# Fitting a minibinder to a helical patch on a bacterial aldolase

The binder covers a mostly helical surface of 2-dehydro-3-deoxy-phosphogluconate aldolase from Pseudomonadota. Isoleucine and leucine side chains lie there beside an aspartate, an arginine and several threonines and glutamines.

Target sequence: MTGKHHGNDVWNLWLERAKPLIPVMVIDDITDAIPMAQALVAGGVRLLEVTLRTSCALDAIRLIRQTVPDAIVGAGTVTSAAQLQAAVEQGAEFIVSPGISAELLQAAASWGGPYLPGVATASEVMQARTAGFRHQKFFPAAVAGGEAMLKALQGPFYDVKFCPTGGIGQDNYQDYLTLDNVFAVGGSWLTPAELVAAKNWPAITTLAIAG

Starting binder, 73 residues: SIKRPVSPAQAAKNAAAVEALLATARRLAGGDEAEYRKAERVLEELQRDGHSSMLKVLLALPDSQLLTFFRNS

Predicted structure:
């Protein structure tokens, strides 16, 4: 059933019980994986994108998936079919890429789970939509035209919803959420490096509550 | 699972971690053999596949989180 629109119903279902914020998490220290996820979930931020940029990322995804049941953990910075397969094997519930390729679109379609292809242009939106993905990541949002670009995409692509990511933070994320074609907003402002380095998880929960 | 090469010294540390975690899993199972076998299966996989950092994290978990990890495996 999900193959026709690849996870469309799942995104709507998740947003009934999760804030429309997707923190993009870089986990350098595996011992941070569980407490960081717990802190975010305690504030209602349950859609957690763990980037594959660090050597412990896949282990962090498995740890969160198996110890923080209220979290919805996905993998970000997925750029190949092999990375998609590895993340899914570790229990990733959704996959996010910074861009698209034919290889990755096909692998994600074959997998059949929730995938957010990264797009910045109308042609890329068309390619991802043709592959069956009606939920997409607009990235890098601010550089690619921001809110003005998203407004322009609404008419031609009335059936596509976006998660803008890149250049978004505390001072502007709500502006994006007012747009009819935005279903969530991605960014790193909920996990500031200094709070993570200090292991100040209560402060991260406070940020998640405010969001 | 991700397979990772480990040195002989790291393999010894991993084996000691698995031994300690199995003893804890036996205690937490409280005679429930099926629950113990789930924990045993996942710990043997982690050791076989060289998940050194994950074994270190598991050693430091409170009992309730460790039990959750085994049950969701």

None of these binders has been made or tested, so all structures and binding effects are predictions. Each candidate carries one change and is compared with the parent, the best design so far. Residues belong to the binder unless assigned to the target.

## 1. Met54Ile

For this binder, Met54Ile is predicted to help binding. Both side chains reach from helix 3 to target Asp59, Arg62 and Leu63, so the gain may reflect the fit of the stiffer, β-branched isoleucine. Ser53 also gains contact with target Ile30 and Phe69 gains a backbone hydrogen bond to target Gln66, while Val57 leaves target Thr31. This candidate becomes the parent.

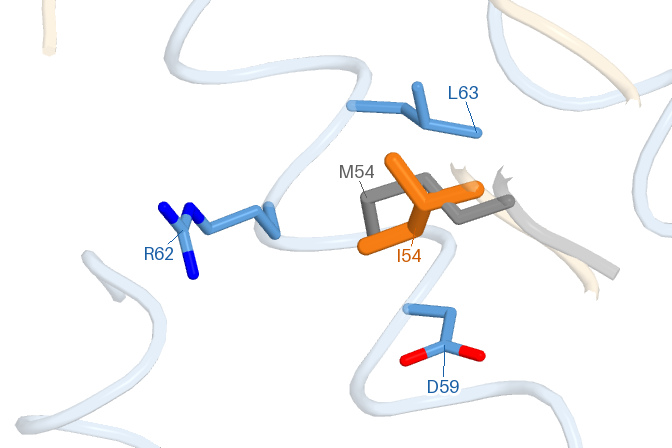
Met54Ile, with the old side chain in gray, the new one in orange, and target Asp59, Arg62 and Leu63 in blue. Here and below, any dashes link polar atoms that lie close in one sampled model; the text follows the consensus of the predictions, so the two can differ.

## 2. Val57Glu

Should Val57Glu be made, recognition of the target is expected to deteriorate. Valine, in helix 3, rests against target Ile30 and Leu63. Glutamate keeps both contacts and adds target Thr31, but probably pays for drawing a charged group away from water and toward hydrocarbon. Valine stays.

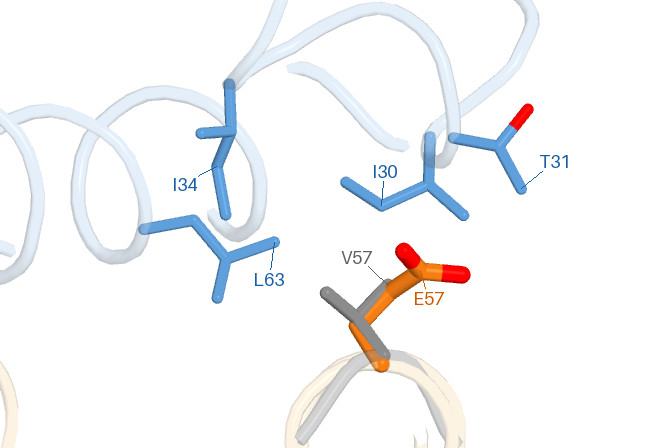
Val57Glu beside target Ile30, Thr31, Ile34 and Leu63.

## 3. Ser53Val

Ser53Val, in helix 3, leaves predicted binding about as it is. Valine retains serine's contact with target Ile30 and also reaches target Asp59, which loses its hydrogen bond from binder His51. These effects may cancel, and the change is not kept.

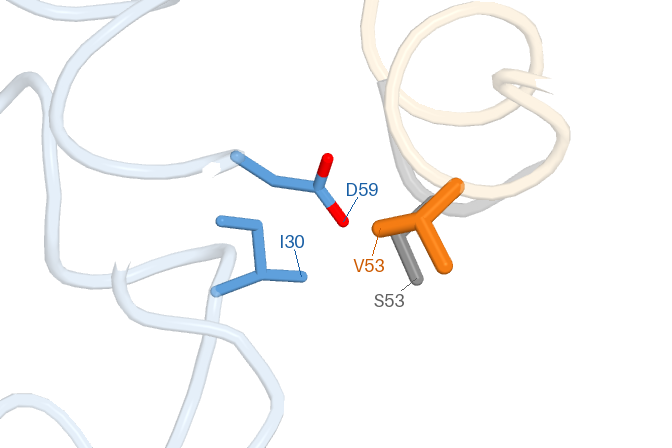
Ser53Val with target Ile30 and Asp59.

## 4. Ile54Leu

With Ile54Leu, computed affinity worsens sharply. Leucine still meets target Asp59 and Leu63 but loses target Arg62. Because the two side chains are isomers, the result suggests that the position of the branch matters, and that hydrophobicity alone is insufficient. The parent keeps isoleucine.

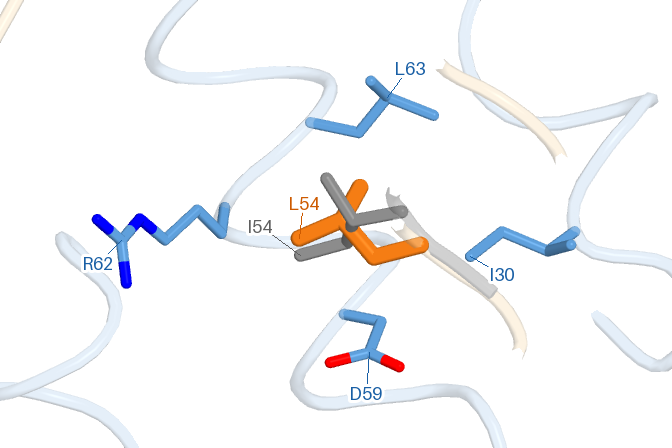
Ile54Leu among target Ile30, Asp59, Arg62 and Leu63.

## 5. Leu61Arg

In modelled binding, the Leu61Arg candidate is severely impaired. Leucine, in the loop after helix 3, covers target Ile34, whereas arginine only grazes it. A long, charged side chain appears to be a poor partner for this nonpolar spot, and leucine is retained.

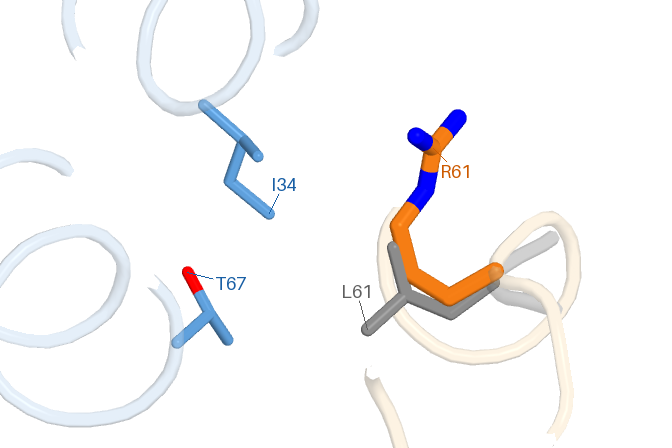
Leu61Arg near target Ile34 and Thr67.

## 6. Ala12Glu

For this binder, Ala12Glu is predicted to be roughly neutral. Neither residue at this helix 1 position makes lasting contact with the target, which probably explains why the added charge is tolerated. The parent is unchanged.

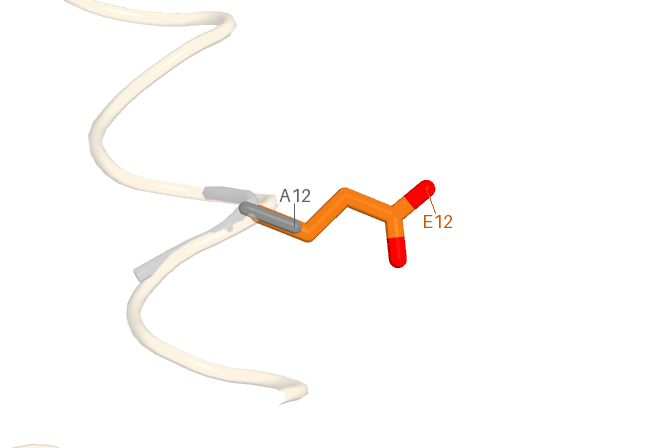
Ala12Glu, with no target residue close enough to draw.

## 7. Val57Gly

Should Val57Gly be made, predicted recognition deteriorates greatly. Lacking a side chain, glycine scarcely reaches target Ile30 and Leu63, and it may also loosen helix 3. Lys56 now meets target Ile30 and Thr31, but hydrogen bonds from His51 to target Asp59 and from the Phe69 backbone to target Gln66 disappear. The change is discarded.

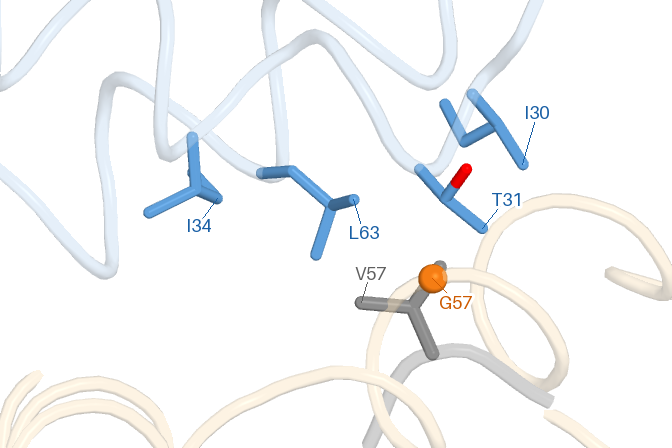
Val57Gly facing target Ile30, Thr31, Ile34 and Leu63.

## 8. Ile54His

Ile54His greatly weakens predicted binding. Isoleucine sits against target Asp59, Arg62 and Leu63, but the histidine candidate cannot be placed reliably, so its contacts are unknown. A flat, polar ring plausibly fits poorly where a compact aliphatic group fits well. Isoleucine remains.

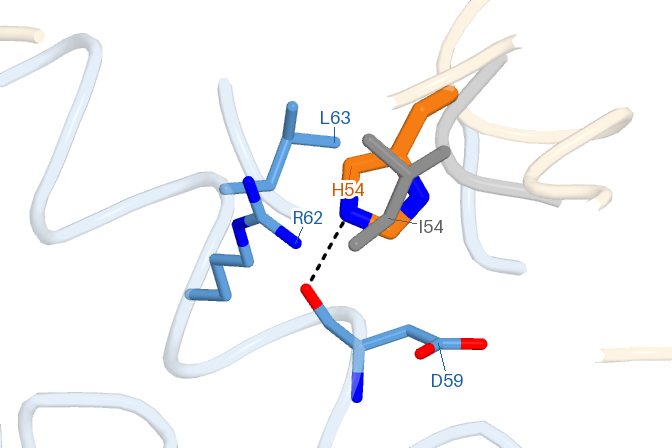
Ile54His with target Asp59, Arg62 and Leu63.

## 9. Phe69Gln

With Phe69Gln, expected affinity falls steeply. Phenylalanine, in helix 4, lies across target Leu63, Gln66 and Thr67, and its backbone hydrogen-bonds to that Gln66. The glutamine candidate has no dependable bound arrangement, so loss of the ring's broad nonpolar face is only a likely explanation. Phenylalanine stays.

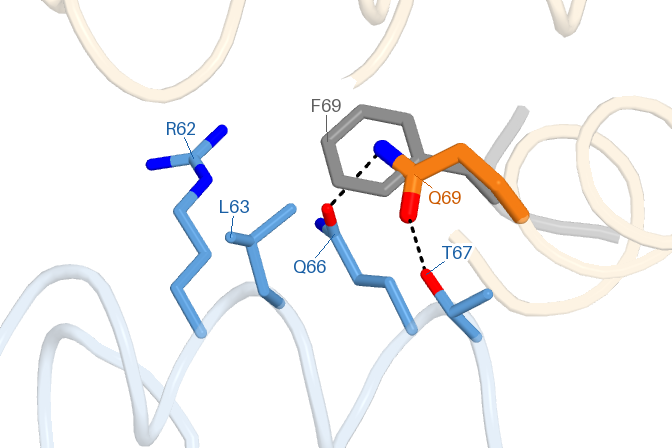
Phe69Gln beside target Arg62, Leu63, Gln66 and Thr67.

## 10. Ala11Glu

In predicted binding, the Ala11Glu candidate is essentially unchanged. Like its neighbor in helix 1, this position has no persistent target contact as either alanine or glutamate. The change is not carried forward.

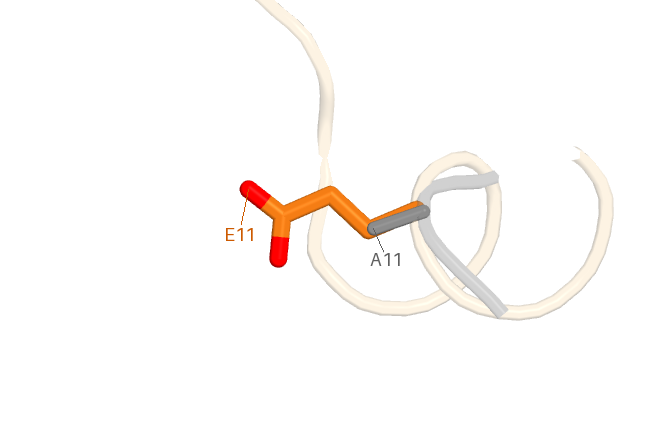
Ala11Glu, with no target residue near enough to appear.

## 11. Leu58Ile

For this binder, Leu58Ile is computed to make little difference to binding. Both isomers only brush target Leu63 from helix 3, although Val57 regains target Thr31. Branching probably matters less at this marginal contact than at position 54. The parent stands.

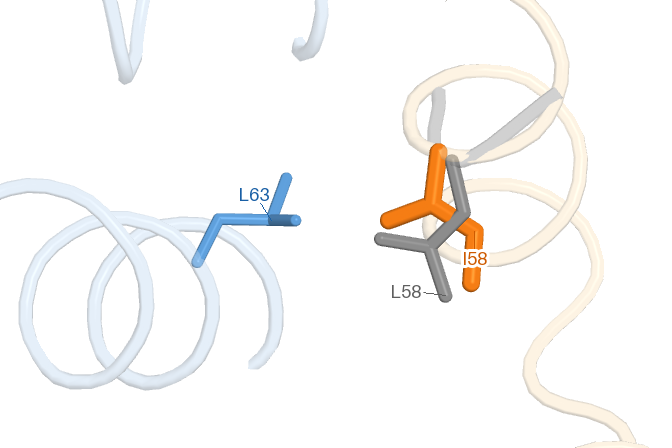
Binder Leu58Ile next to target Leu63.

## 12. Arg4His

Should Arg4His be made, recognition is expected to continue almost unaltered. Arginine, in the N-terminal loop, forms a salt bridge with target Asp59, which histidine hardly contacts. The bridge thus seems to contribute little, as is common when water competes for both charges. The change is not adopted.

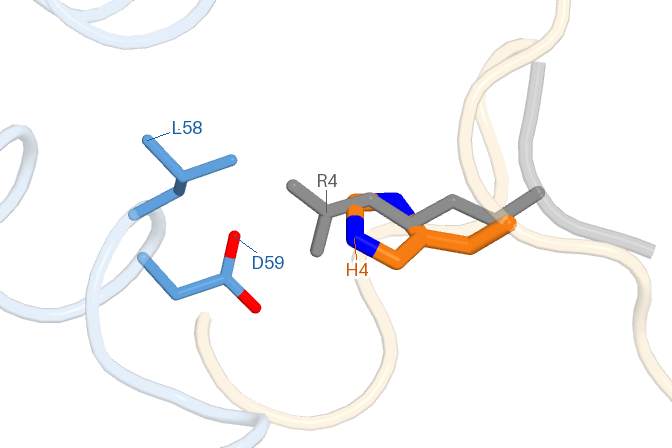
Arg4His near target Leu58 and Asp59.

## 13. Arg4Tyr

Arg4Tyr strengthens predicted binding. In place of the salt bridge, tyrosine both hydrogen-bonds to target Asp59 and lies against it, a combination that may offer more than arginine's charge or histidine's shorter reach. Elsewhere, Val57 picks up target Thr31 and Phe69 loses a backbone hydrogen bond to target Gln66. This candidate, which also carries Ile54, becomes the parent.

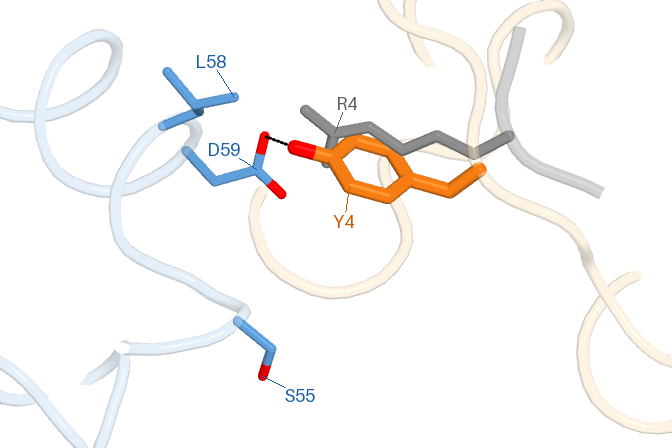
Arg4Tyr with target Ser55, Leu58 and Asp59.

## 14. His51Glu

With His51Glu, modelled affinity worsens. Histidine, in the loop before helix 3, hydrogen-bonds to target Asp59, whereas glutamate brings a second negative charge close to it. Repulsion is the likelier cause, since Ser53Val loses the same bond without a net penalty. Histidine is retained.

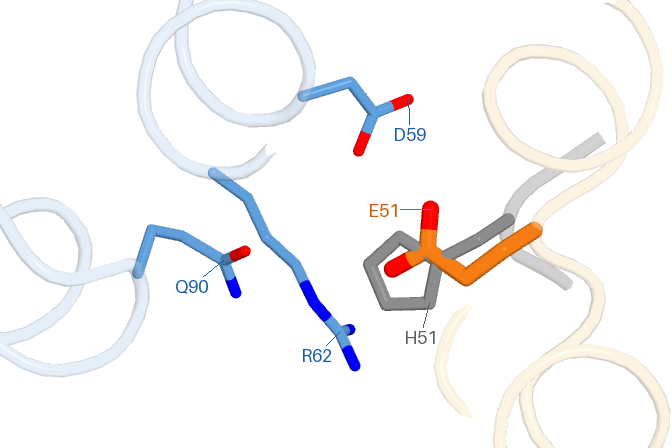
His51Glu near target Asp59, Arg62 and Gln90.

## 15. Phe69Ala

In computed binding, the Phe69Ala candidate is heavily impaired. Alanine still touches target Gln66 and forms a hydrogen bond with it, backbone to backbone, but loses target Leu63 and Thr67. Ser73 also loses its hydrogen bond to target Gln66. New contacts made by Leu46 and Thr68 apparently cannot replace the ring, and the change is dropped.

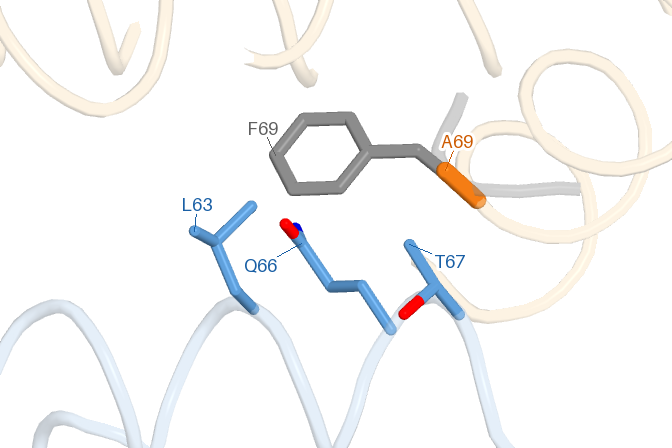
Phe69Ala facing target Leu63, Gln66 and Thr67.

## 16. Phe69Leu

For this binder, Phe69Leu is predicted to hinder binding severely. Leucine preserves the contacts with target Gln66 and Thr67 but misses target Leu63. Together with the alanine and glutamine results, this suggests that the site needs a nonpolar group large enough to span all three. The parent keeps phenylalanine.

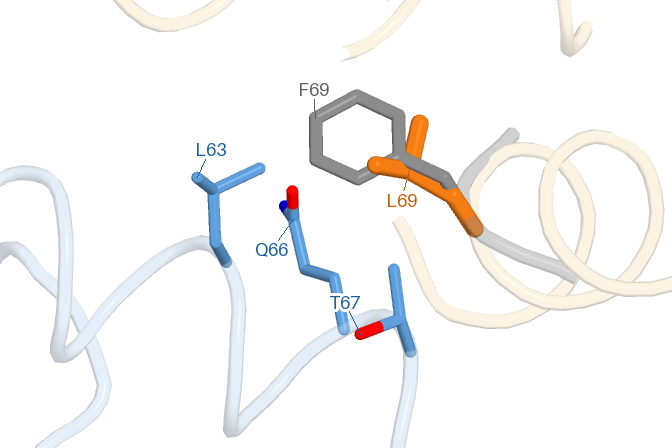
Phe69Leu beside target Leu63, Gln66 and Thr67.

## 17. Leu46Glu

Should Leu46Glu be made, recognition is expected to decline. Leucine, in helix 2, only skims target Arg62, while glutamate forms a salt bridge with it. However, Glu45 loses its own bridge to that arginine, His51 its hydrogen bond to target Asp59, and Ile2 its contact with target Leu58. The change seems to trade one ion pair for another at a cost elsewhere, and it is not kept.

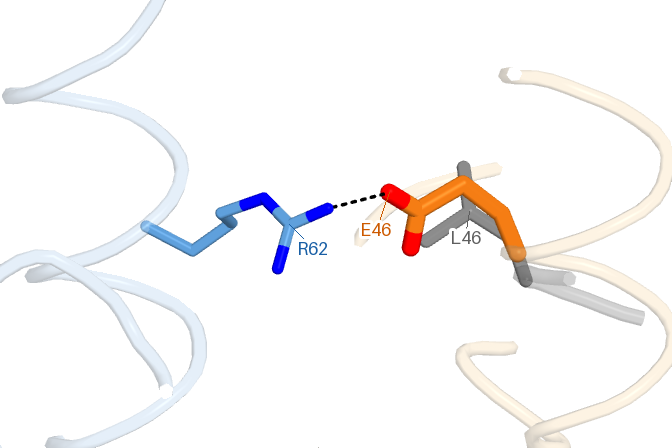
Leu46Glu with target Arg62.

## 18. His51Asp

His51Asp weakens predicted binding by a large margin. As with glutamate, a like charge replaces the hydrogen bond to target Asp59, and Ile2 leaves target Ala86. Here Tyr4 also stops resting against target Asp59, which may explain the heavier penalty. Histidine stays.

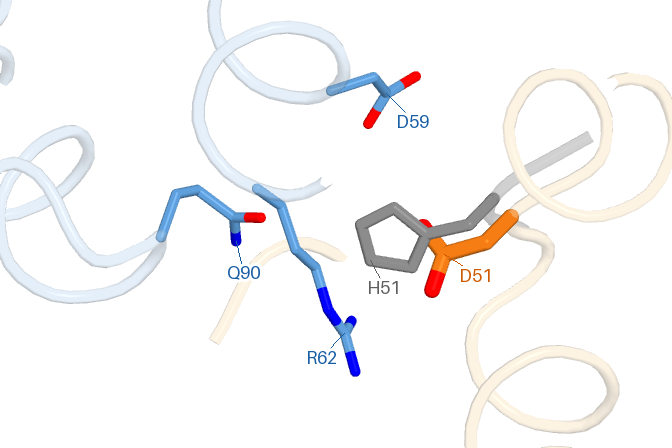
His51Asp near target Asp59, Arg62 and Gln90.

## The resulting design

The best design combines Met54Ile and Arg4Tyr. It is predicted to bind far better than the starting binder, and its interface is modelled with confidence.

Final sequence: SIKYPVSPAQAAKNAAAVEALLATARRLAGGDEAEYRKAERVLEELQRDGHSSILKVLLALPDSQLLTFFRNS

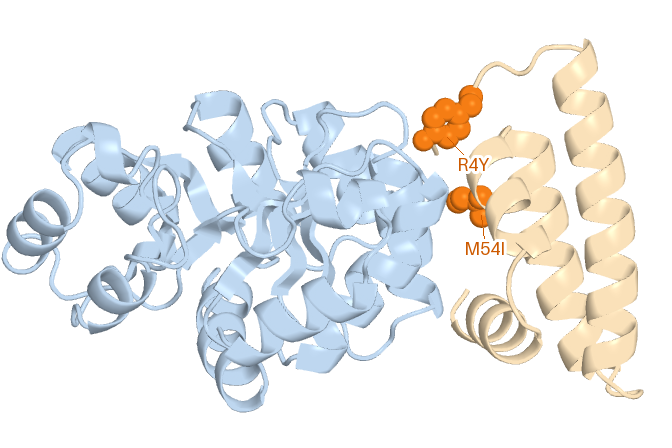
The final complex, with the target in pale blue, the binder in pale orange, and the changed side chains Tyr4 and Ile54 as orange spheres.

## What this target wants from a binder

The predictions favor closely fitted nonpolar side chains around target Leu63, Ile30 and Ile34. Binder position 54 does best with isoleucine, ahead of methionine and far ahead of leucine or histidine. Position 69 favors the full phenylalanine ring, while Val57 and Leu61 cover the two target isoleucines. Removing bulk or adding charge at these positions is unfavorable wherever tried, apart from the move from methionine to the more compact isoleucine.

Around target Asp59, the predictions favor hydrogen-bonding rings, with tyrosine at binder position 4 and histidine at 51, and they disfavor an acid at 51. Target Arg62 already pairs with binder Glu45, and a second glutamate at 46 is best avoided. The changes tried at binder positions 11, 12, 53 and 58 are tolerated but bring no predicted gain.